# Side-chain preferences of a nanobody against a VRR-NUC domain protein

A tryptophan on a loop is the most distinctive residue of the site studied here, on a VRR-NUC domain-containing protein from Pseudomonadota. The binder is a nanobody of 112 residues. All structures and effects on binding come from computational prediction, and none from laboratory measurement.

Target sequence: MMTVEKDIEKYLIKRAKEIGALVRKCQWVGHNHCPDRILMLPHMTLWVEVKAPKQKPRAGQQREHERMRQHGQWVTVVASRADVDCLIAKLNDSES

Starting nanobody: EVQLVESGGGLVQAGGSLRLSCVASGITLSGSNTAWYRQPPGNERDWVATIYGKLTQYADSVKGRFTVSRDNAKNTLYLQMNSLEPEDTATYYCWDKNYNIWGQGTLVTVSS

Co-folded model of the target and the binder:
């Protein structure tokens, strides 16, 4: 039986692959709070933390995410299939 | 050949607003990972905001006050700065991460 968080993560992987991303699971060696997945696109790399609905990153995760952003990384959080759809639409929409 | 040219800087009073522009030539900004940085006088260059596609993210110090956007038809990146504070005084640079190209910068001075 798949947990809600695992369902969201599987959906993220599916949708990211559909727009051509290479998706990998990530962990820091010797440090805490690595985001769950990295999405590699030809022109950008995005780190994604997956949470169950209504959950937010803990304080330690928030600090690590901000540190990563300050070092030029894209870091975002998804907590639903709808969040994943929104993210993919924003990544895939290069026409305006 | 490849250039980013910022404009729109100037002197503004605290609480005011200013819009910066960054016009690109020789590269196409749509589909590129581009950002605004700023360098306060005598300090290091700090990240402000980044845009890729319609995805944006902001430094905590400017979140809610600054908005980055892109007009693909004009190949131009914008930074809308509202509720300006003296601490926002800096030279603002646009940067294209994919080509590692910086603009010349535009000076913003916020007086109290």
């Amino acid at each position: 039986m798949m947990t809600v968080e695992k369902d969201i993560e599987k959906y993220l992987i599916k949708r990211a692959k559909e727009i051509g991303a290479l998706v990998r699971k990530c962990q820091w060696v010797g440090h805490n709070h690595c985001p769950d997945r990295i999405l590699m696109l030809p022109h950008m790399t995005l780190w994604v933390e997956v949470k169950a609905p209504k959950q937010k990153p803990r304080a330690g995760q928030q600090r690590e995410h901000e540190r990563m952003r300050q070092h030029g990384q894209w870091v975002t959080v998804v907590a639903s299939r709808a969040d994943v759809d929104c993210l993919i639409a924003k990544l895939n929409d290069s026409e305006s | 050949e490849v250039q980013l040219v910022e404009s729109g800087g100037g002197l503004v009073q605290a609480g005011g607003s200013l819009r910066l522009s960054c016009v690109a030539s020789g590269i196409t900004l749509s589909g590129s990972n581009t950002a605004w940085y700023r360098q306060p006088p005598g300090n290091e260059r700090d990240w402000v905001a980044t845009i890729y596609g319609k995805l944006t993210q902001y430094a905590d110090s400017v979140k809610g006050r600054f908005t980055v956007s892109r007009d693909n038809a004009k190949n131009t990146l914008y930074l809308q700065m509202n509720s300006l504070e003296p601490e926002d005084t800096a030279t603002y640079y646009c940067w294209d991460k994919n080509y590692n190209i910086w603009g010349q910068g535009t000076l913003v001075t916020v007086s109290s």

Numbering is sequential along each chain, following no antibody scheme. The target's tryptophan, W74, is initially contacted by the binder's N33, T50, Y52, L55 and Q57. Each variant adds a binder mutation to the working design, the best obtained so far, and is compared with it.

## 1. L55Y

L55, in CDR2, packs against the target's W74, L87 and K90. Once tyrosine is introduced, the predicted interaction weakens sharply, and leucine stays. No reliable binding pose emerges, perhaps because a rigid aromatic ring cannot fit the space that leucine fills.

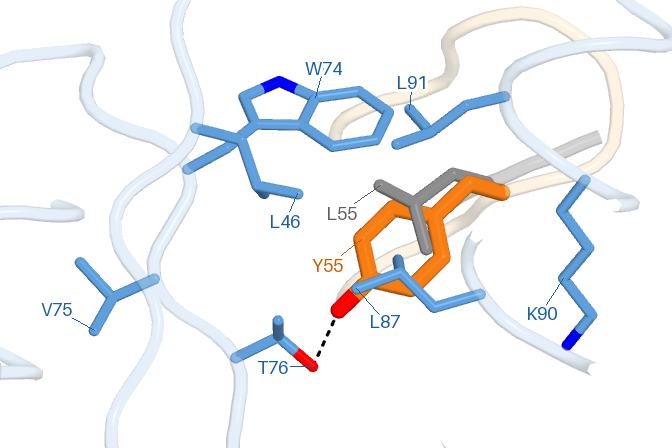
L55Y near target W74, L87 and K90, with the old side chain gray, the new one orange and target residues blue. Throughout, dashed lines are the polar contacts of just the one model drawn; the text goes by what most predictions agree on, which may be fewer bonds.

## 2. K54H

K54, in CDR2, touches the target's K90 and D93, forming a backbone hydrogen bond with the former and a salt bridge with the latter. With histidine, predicted binding moves downward, so lysine is retained. H54 keeps only the packing on D93, and neighboring contacts shift. A shorter, mostly neutral side chain probably replaces lysine's reach and charge poorly.

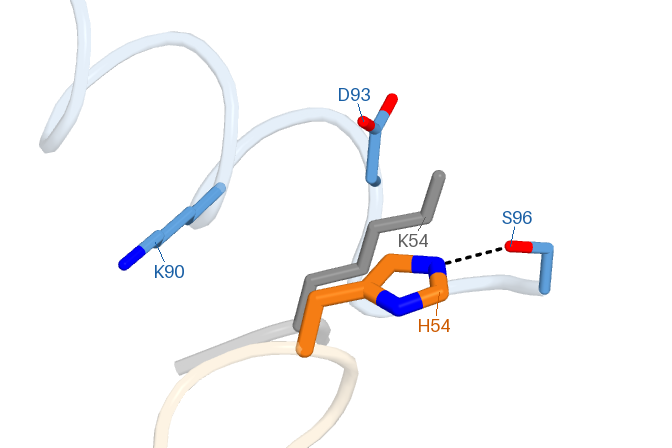
K54H with target K90, D93 and S96.

## 3. K97G

K97, in CDR3, hydrogen-bonds to the backbone of target G72. There is reason to expect that glycine makes binding much weaker, and it is not adopted. The complex has no dependable pose. Glycine removes the bonding side chain and may also loosen the loop.

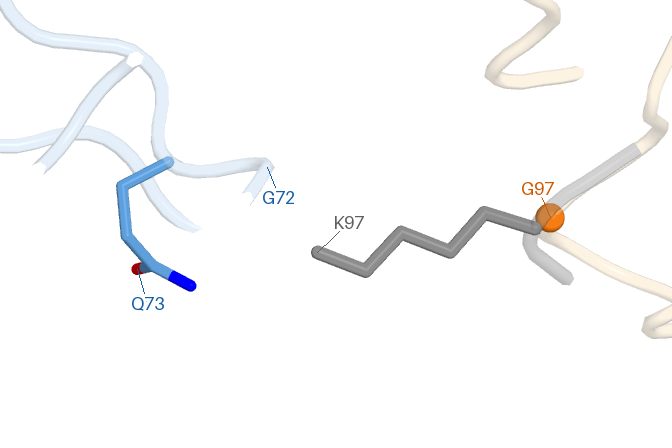
K97G with target G72 and Q73.

## 4. N98L

N98, also in CDR3, only grazes the target's H43. Were the binder to take on leucine, the predicted result would be weaker binding, so asparagine remains. L98 makes no stable contact, while binder Y52 loses target H43 and binder K97 loses its bond to G72. A hydrophobic residue here may disturb its neighbors indirectly.

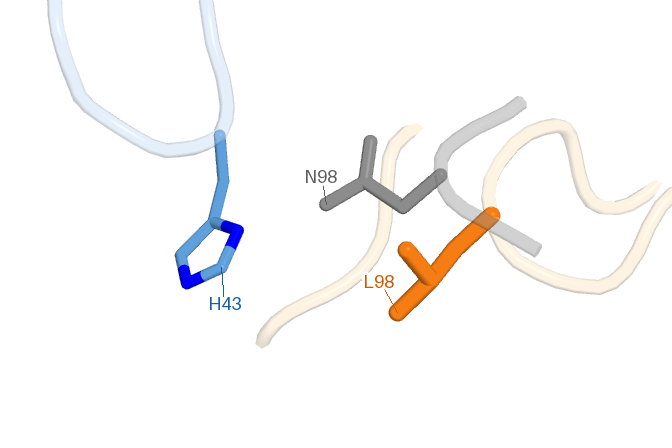
N98L with target H43.

## 5. I51V

I51, in CDR2, makes marginal contact with target W74. Once it is shortened to valine, the modelled interaction weakens, and the mutation is dropped. V51 touches W74 just as lightly, so the contacts leave the loss unexplained.

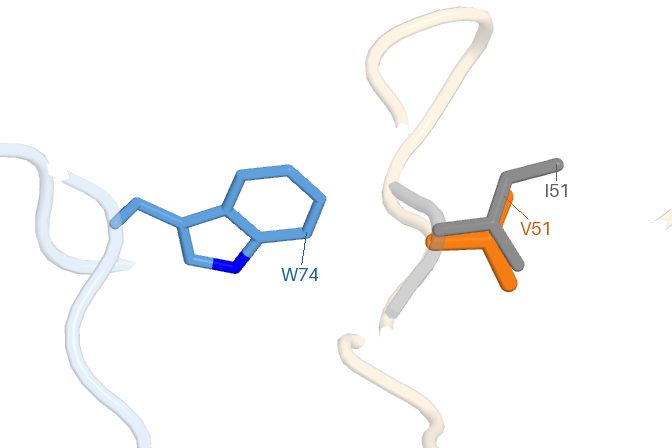
I51V with target W74.

## 6. G53M

G53, in CDR2, just brushes the target's K90 and D93. Methionine shifts predicted binding upward and enters the working design. M53 packs against target L91, D93 and S94. Binder K54 gains hydrogen bonds to the backbone of D93 and E95, and binder R70 gains one to that of S94. A long side chain appears to help engage the target's C-terminal tail.

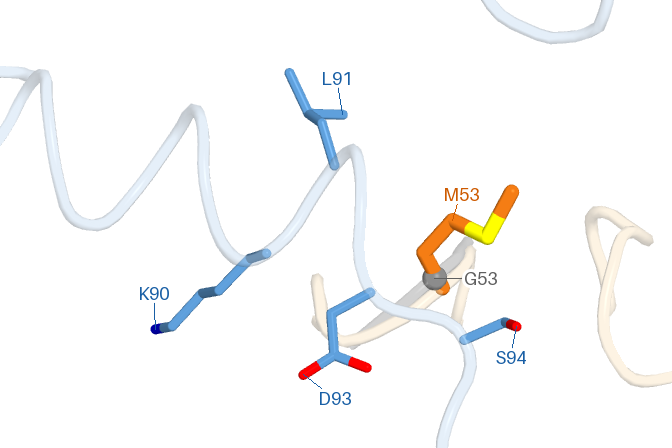
G53M with target K90, L91, D93 and S94.

## 7. L55F

Phenylalanine now replaces the leucine lying against target W74, L87 and K90. Binding is expected to become much weaker, and L55 is kept. As with tyrosine, no credible pose is found, which points to the ring rather than tyrosine's hydroxyl as the obstacle.

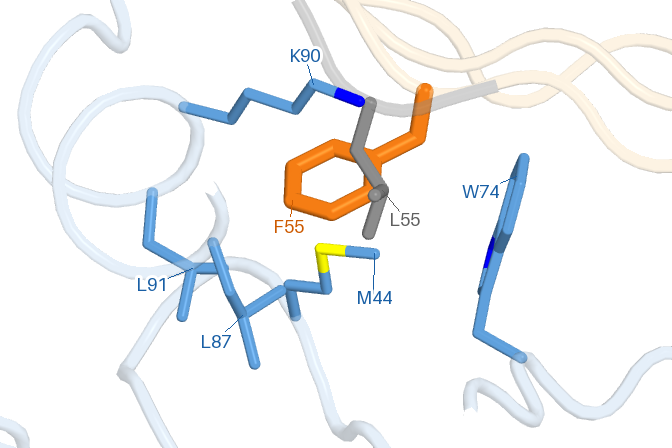
L55F with target M44, W74, L87, K90 and L91.

## 8. N33Y

N33, in CDR1, hydrogen-bonds to target W74. Were it to become tyrosine, the predicted result would be a large loss of binding, so the working design stands. The pose becomes uncertain, possibly because the ring crowds the tryptophan and disrupts that bond.

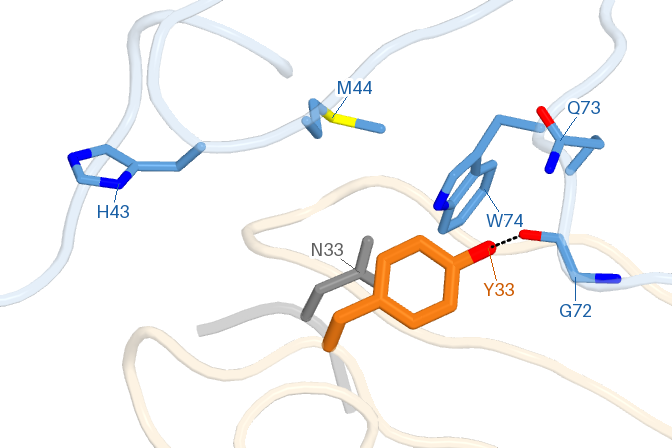
N33Y with target H43, M44 and W74.

## 9. N33E

The same asparagine, bonded to target W74, is changed to glutamate. Once N33E is introduced, the predicted interaction strengthens, and the mutation is carried forward. E33 keeps the hydrogen bond and also packs on W74. Binder L55 gains target M44, although Y52 loses target L91 and K54 loses its backbone pairing with K90 and D93. A longer, flexible acceptor plausibly suits the indole NH of the tryptophan.

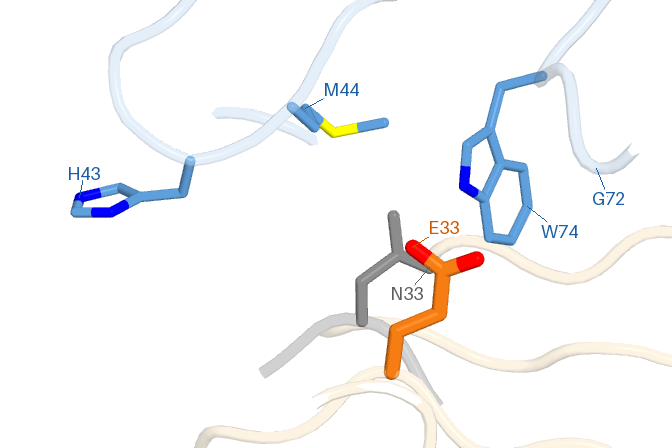
N33E with target H43, M44 and W74.

## 10. M53R

In the working design, M53 now packs only against target D93. Arginine moves predicted binding in neither direction appreciably, and methionine stays. R53 instead hydrogen-bonds to the backbone of target L91, suggesting that reach matters more here than hydrophobicity.

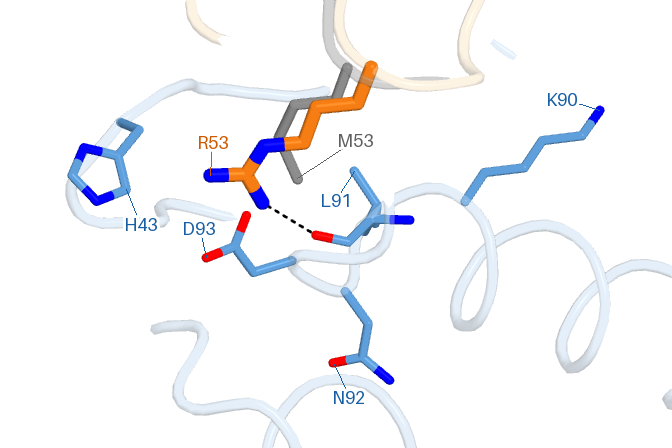
M53R with target K90, L91 and D93.

## 11. Y52W

Y52, in CDR2, rests on the target's M44 and W74. There is reason to expect that tryptophan makes binding weaker, so tyrosine is retained. W52 packs on the same residues, and the contacts offer no explanation, though the larger ring may fit less comfortably.

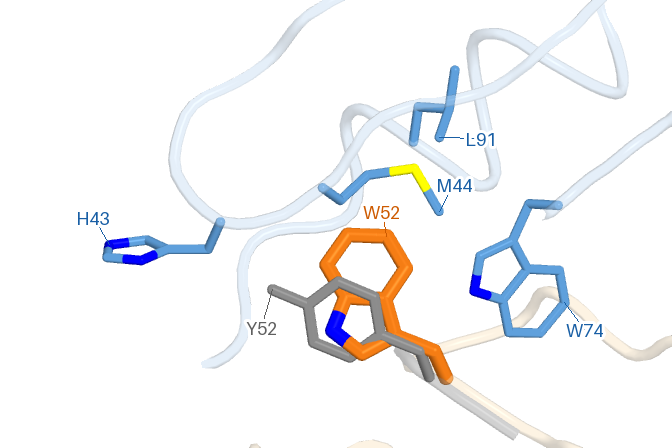
Y52W with target H43, M44, W74 and L91.

## 12. Y52N

Were the tyrosine against target M44 and W74 to become asparagine, the predicted loss of binding would be large. Y52 again stays. N52 touches only W74, and binder K54 shifts toward target M44 and L91, giving up K90 and its salt bridge with D93. The tyrosine ring probably both covers hydrophobic surface and positions CDR2.

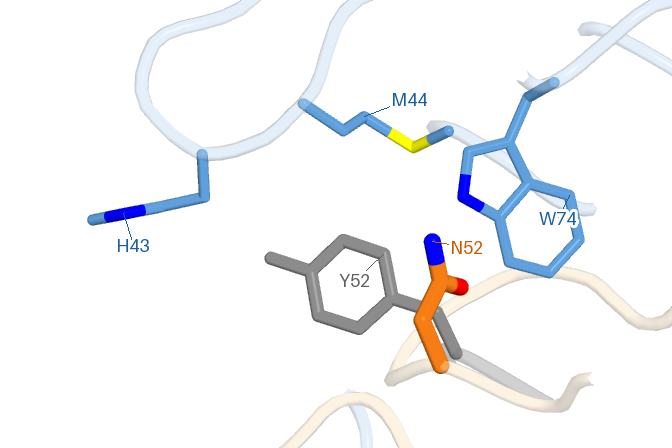
Y52N with target H43, M44 and W74.

## 13. S30R

S30, in CDR1, scarcely reaches target E95. Once arginine is introduced, the computed interaction strengthens, and S30R joins the working design. R30 hydrogen-bonds to the backbone of target S94 and E95. Binder K54 regains its backbone bond with K90 but loses the D93 salt bridge, and L55 loses target M44. Arginine likely supplies the length and hydrogen-bond donors to hold the tail, whose acidity may also favor a positive charge.

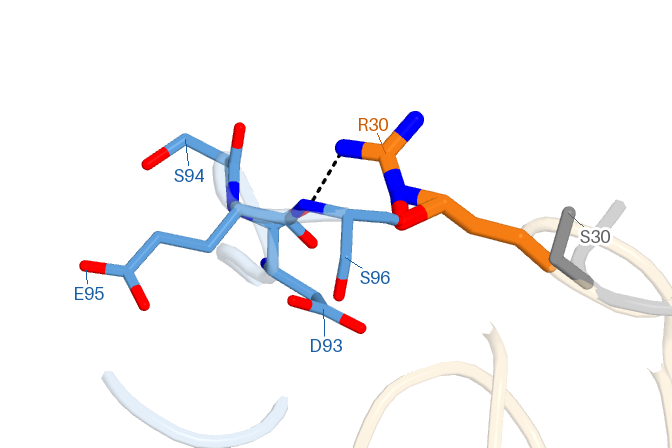
S30R with target D93, S94, E95 and S96.

## 14. L55G

L55 now packs against target W74, L87, K90 and L91. With glycine, predicted binding falls steeply, and leucine is kept. No trustworthy pose remains. Glycine presumably leaves a hydrophobic space empty, so this position seems to tolerate neither a ring nor a missing side chain.

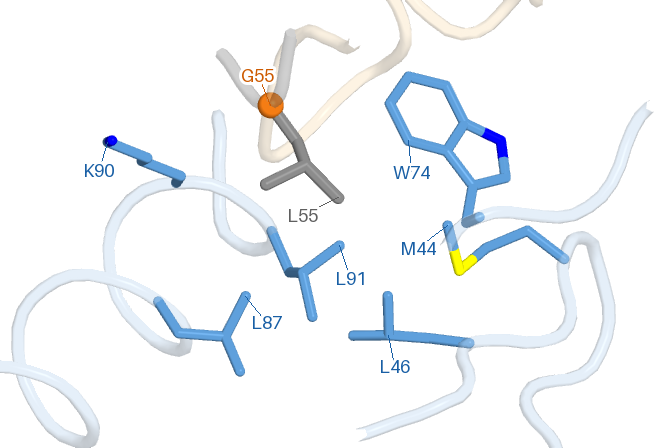
L55G laid onto the earlier design's pose, with target W74, L87, K90 and L91.

## 15. N98Q

N98 has no persistent target contact in the working design. Glutamine is expected to make binding neither stronger nor weaker, and is not adopted. Q98 likewise stays clear of the target. Preserving the polar amide may be why it is tolerated where leucine is not.

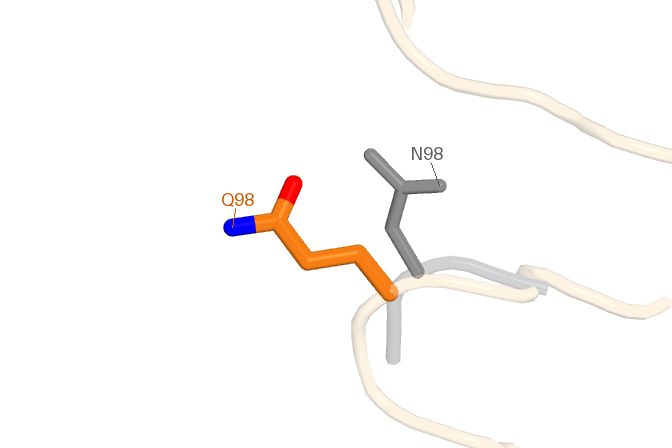
N98Q, with no target residue close enough to be drawn.

## 16. T56I

T56, in CDR2, only skims target W74. Were the binder to take on isoleucine, predicted binding would be essentially unchanged, so threonine remains. I56 makes equally little contact, and its added hydrophobicity apparently finds no partner.

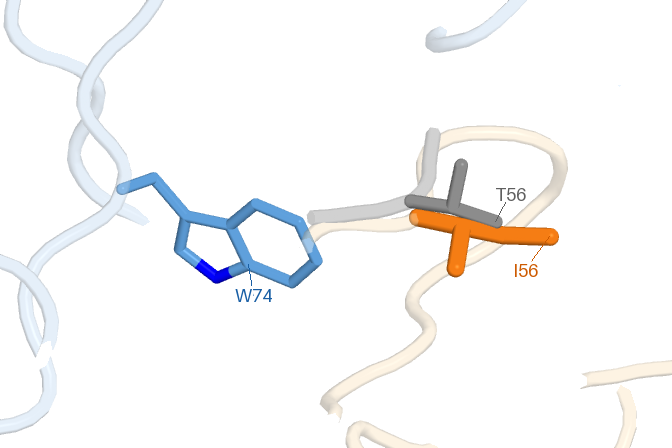
T56I with target W74.

## 17. E33H

E33 both hydrogen-bonds to target W74 and packs against it. Once histidine is introduced, the predicted interaction weakens greatly, and glutamate stays. No well-defined pose is obtained. Together with tyrosine, this suggests that rings fit poorly here, even when they can form hydrogen bonds.

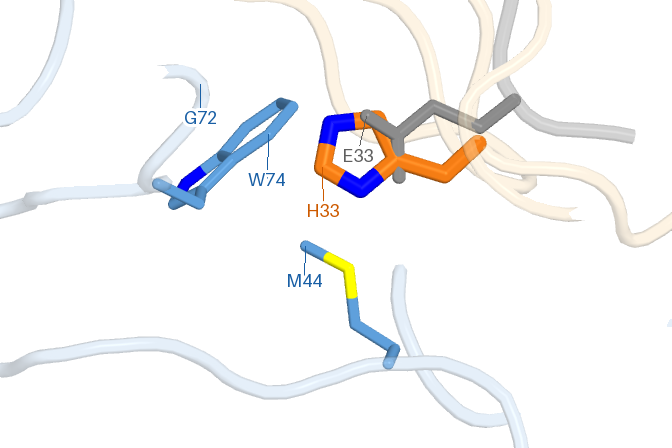
E33H with target M44, G72 and W74.

## The resulting design and the target's preferences

The best design overall carries S30R, N33E and G53M. Its interface is modelled with confidence, and it is predicted to bind much better than the starting nanobody.

Final sequence: EVQLVESGGGLVQAGGSLRLSCVASGITLRGSETAWYRQPPGNERDWVATIYMKLTQYADSVKGRFTVSRDNAKNTLYLQMNSLEPEDTATYYCWDKNYNIWGQGTLVTVSS

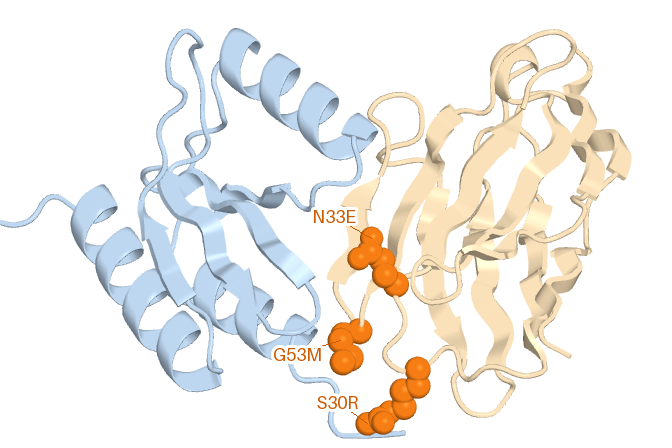
The whole final complex, with the target pale blue, the binder pale orange and the side chains that differ from the start as orange spheres.

The predictions favor a binder that encloses target W74 with closely fitted side chains. Binder position 55 calls for leucine, which also packs on target L87, K90 and L91. Position 52 prefers tyrosine, covering target M44 and L91, and position 33 a flexible hydrogen-bond acceptor, with glutamate ahead of asparagine. Binder T50 and Q57 complete this enclosure, while framework W47 rests on target R69 and Q70, but these positions are untested.

Along the target's C-terminal end, the predictions favor long side chains: arginine at binder position 30, methionine or arginine at 53, and lysine over histidine at 54. The final contacts here are backbone hydrogen bonds and packing, without the original salt bridge.

The changes to avoid, on the same computed evidence, are rings at binder positions 33 and 55, glycine at 55 or 97, asparagine or tryptophan at 52, valine at 51 and leucine at 98. The last two show that even positions with little target contact can affect predicted binding.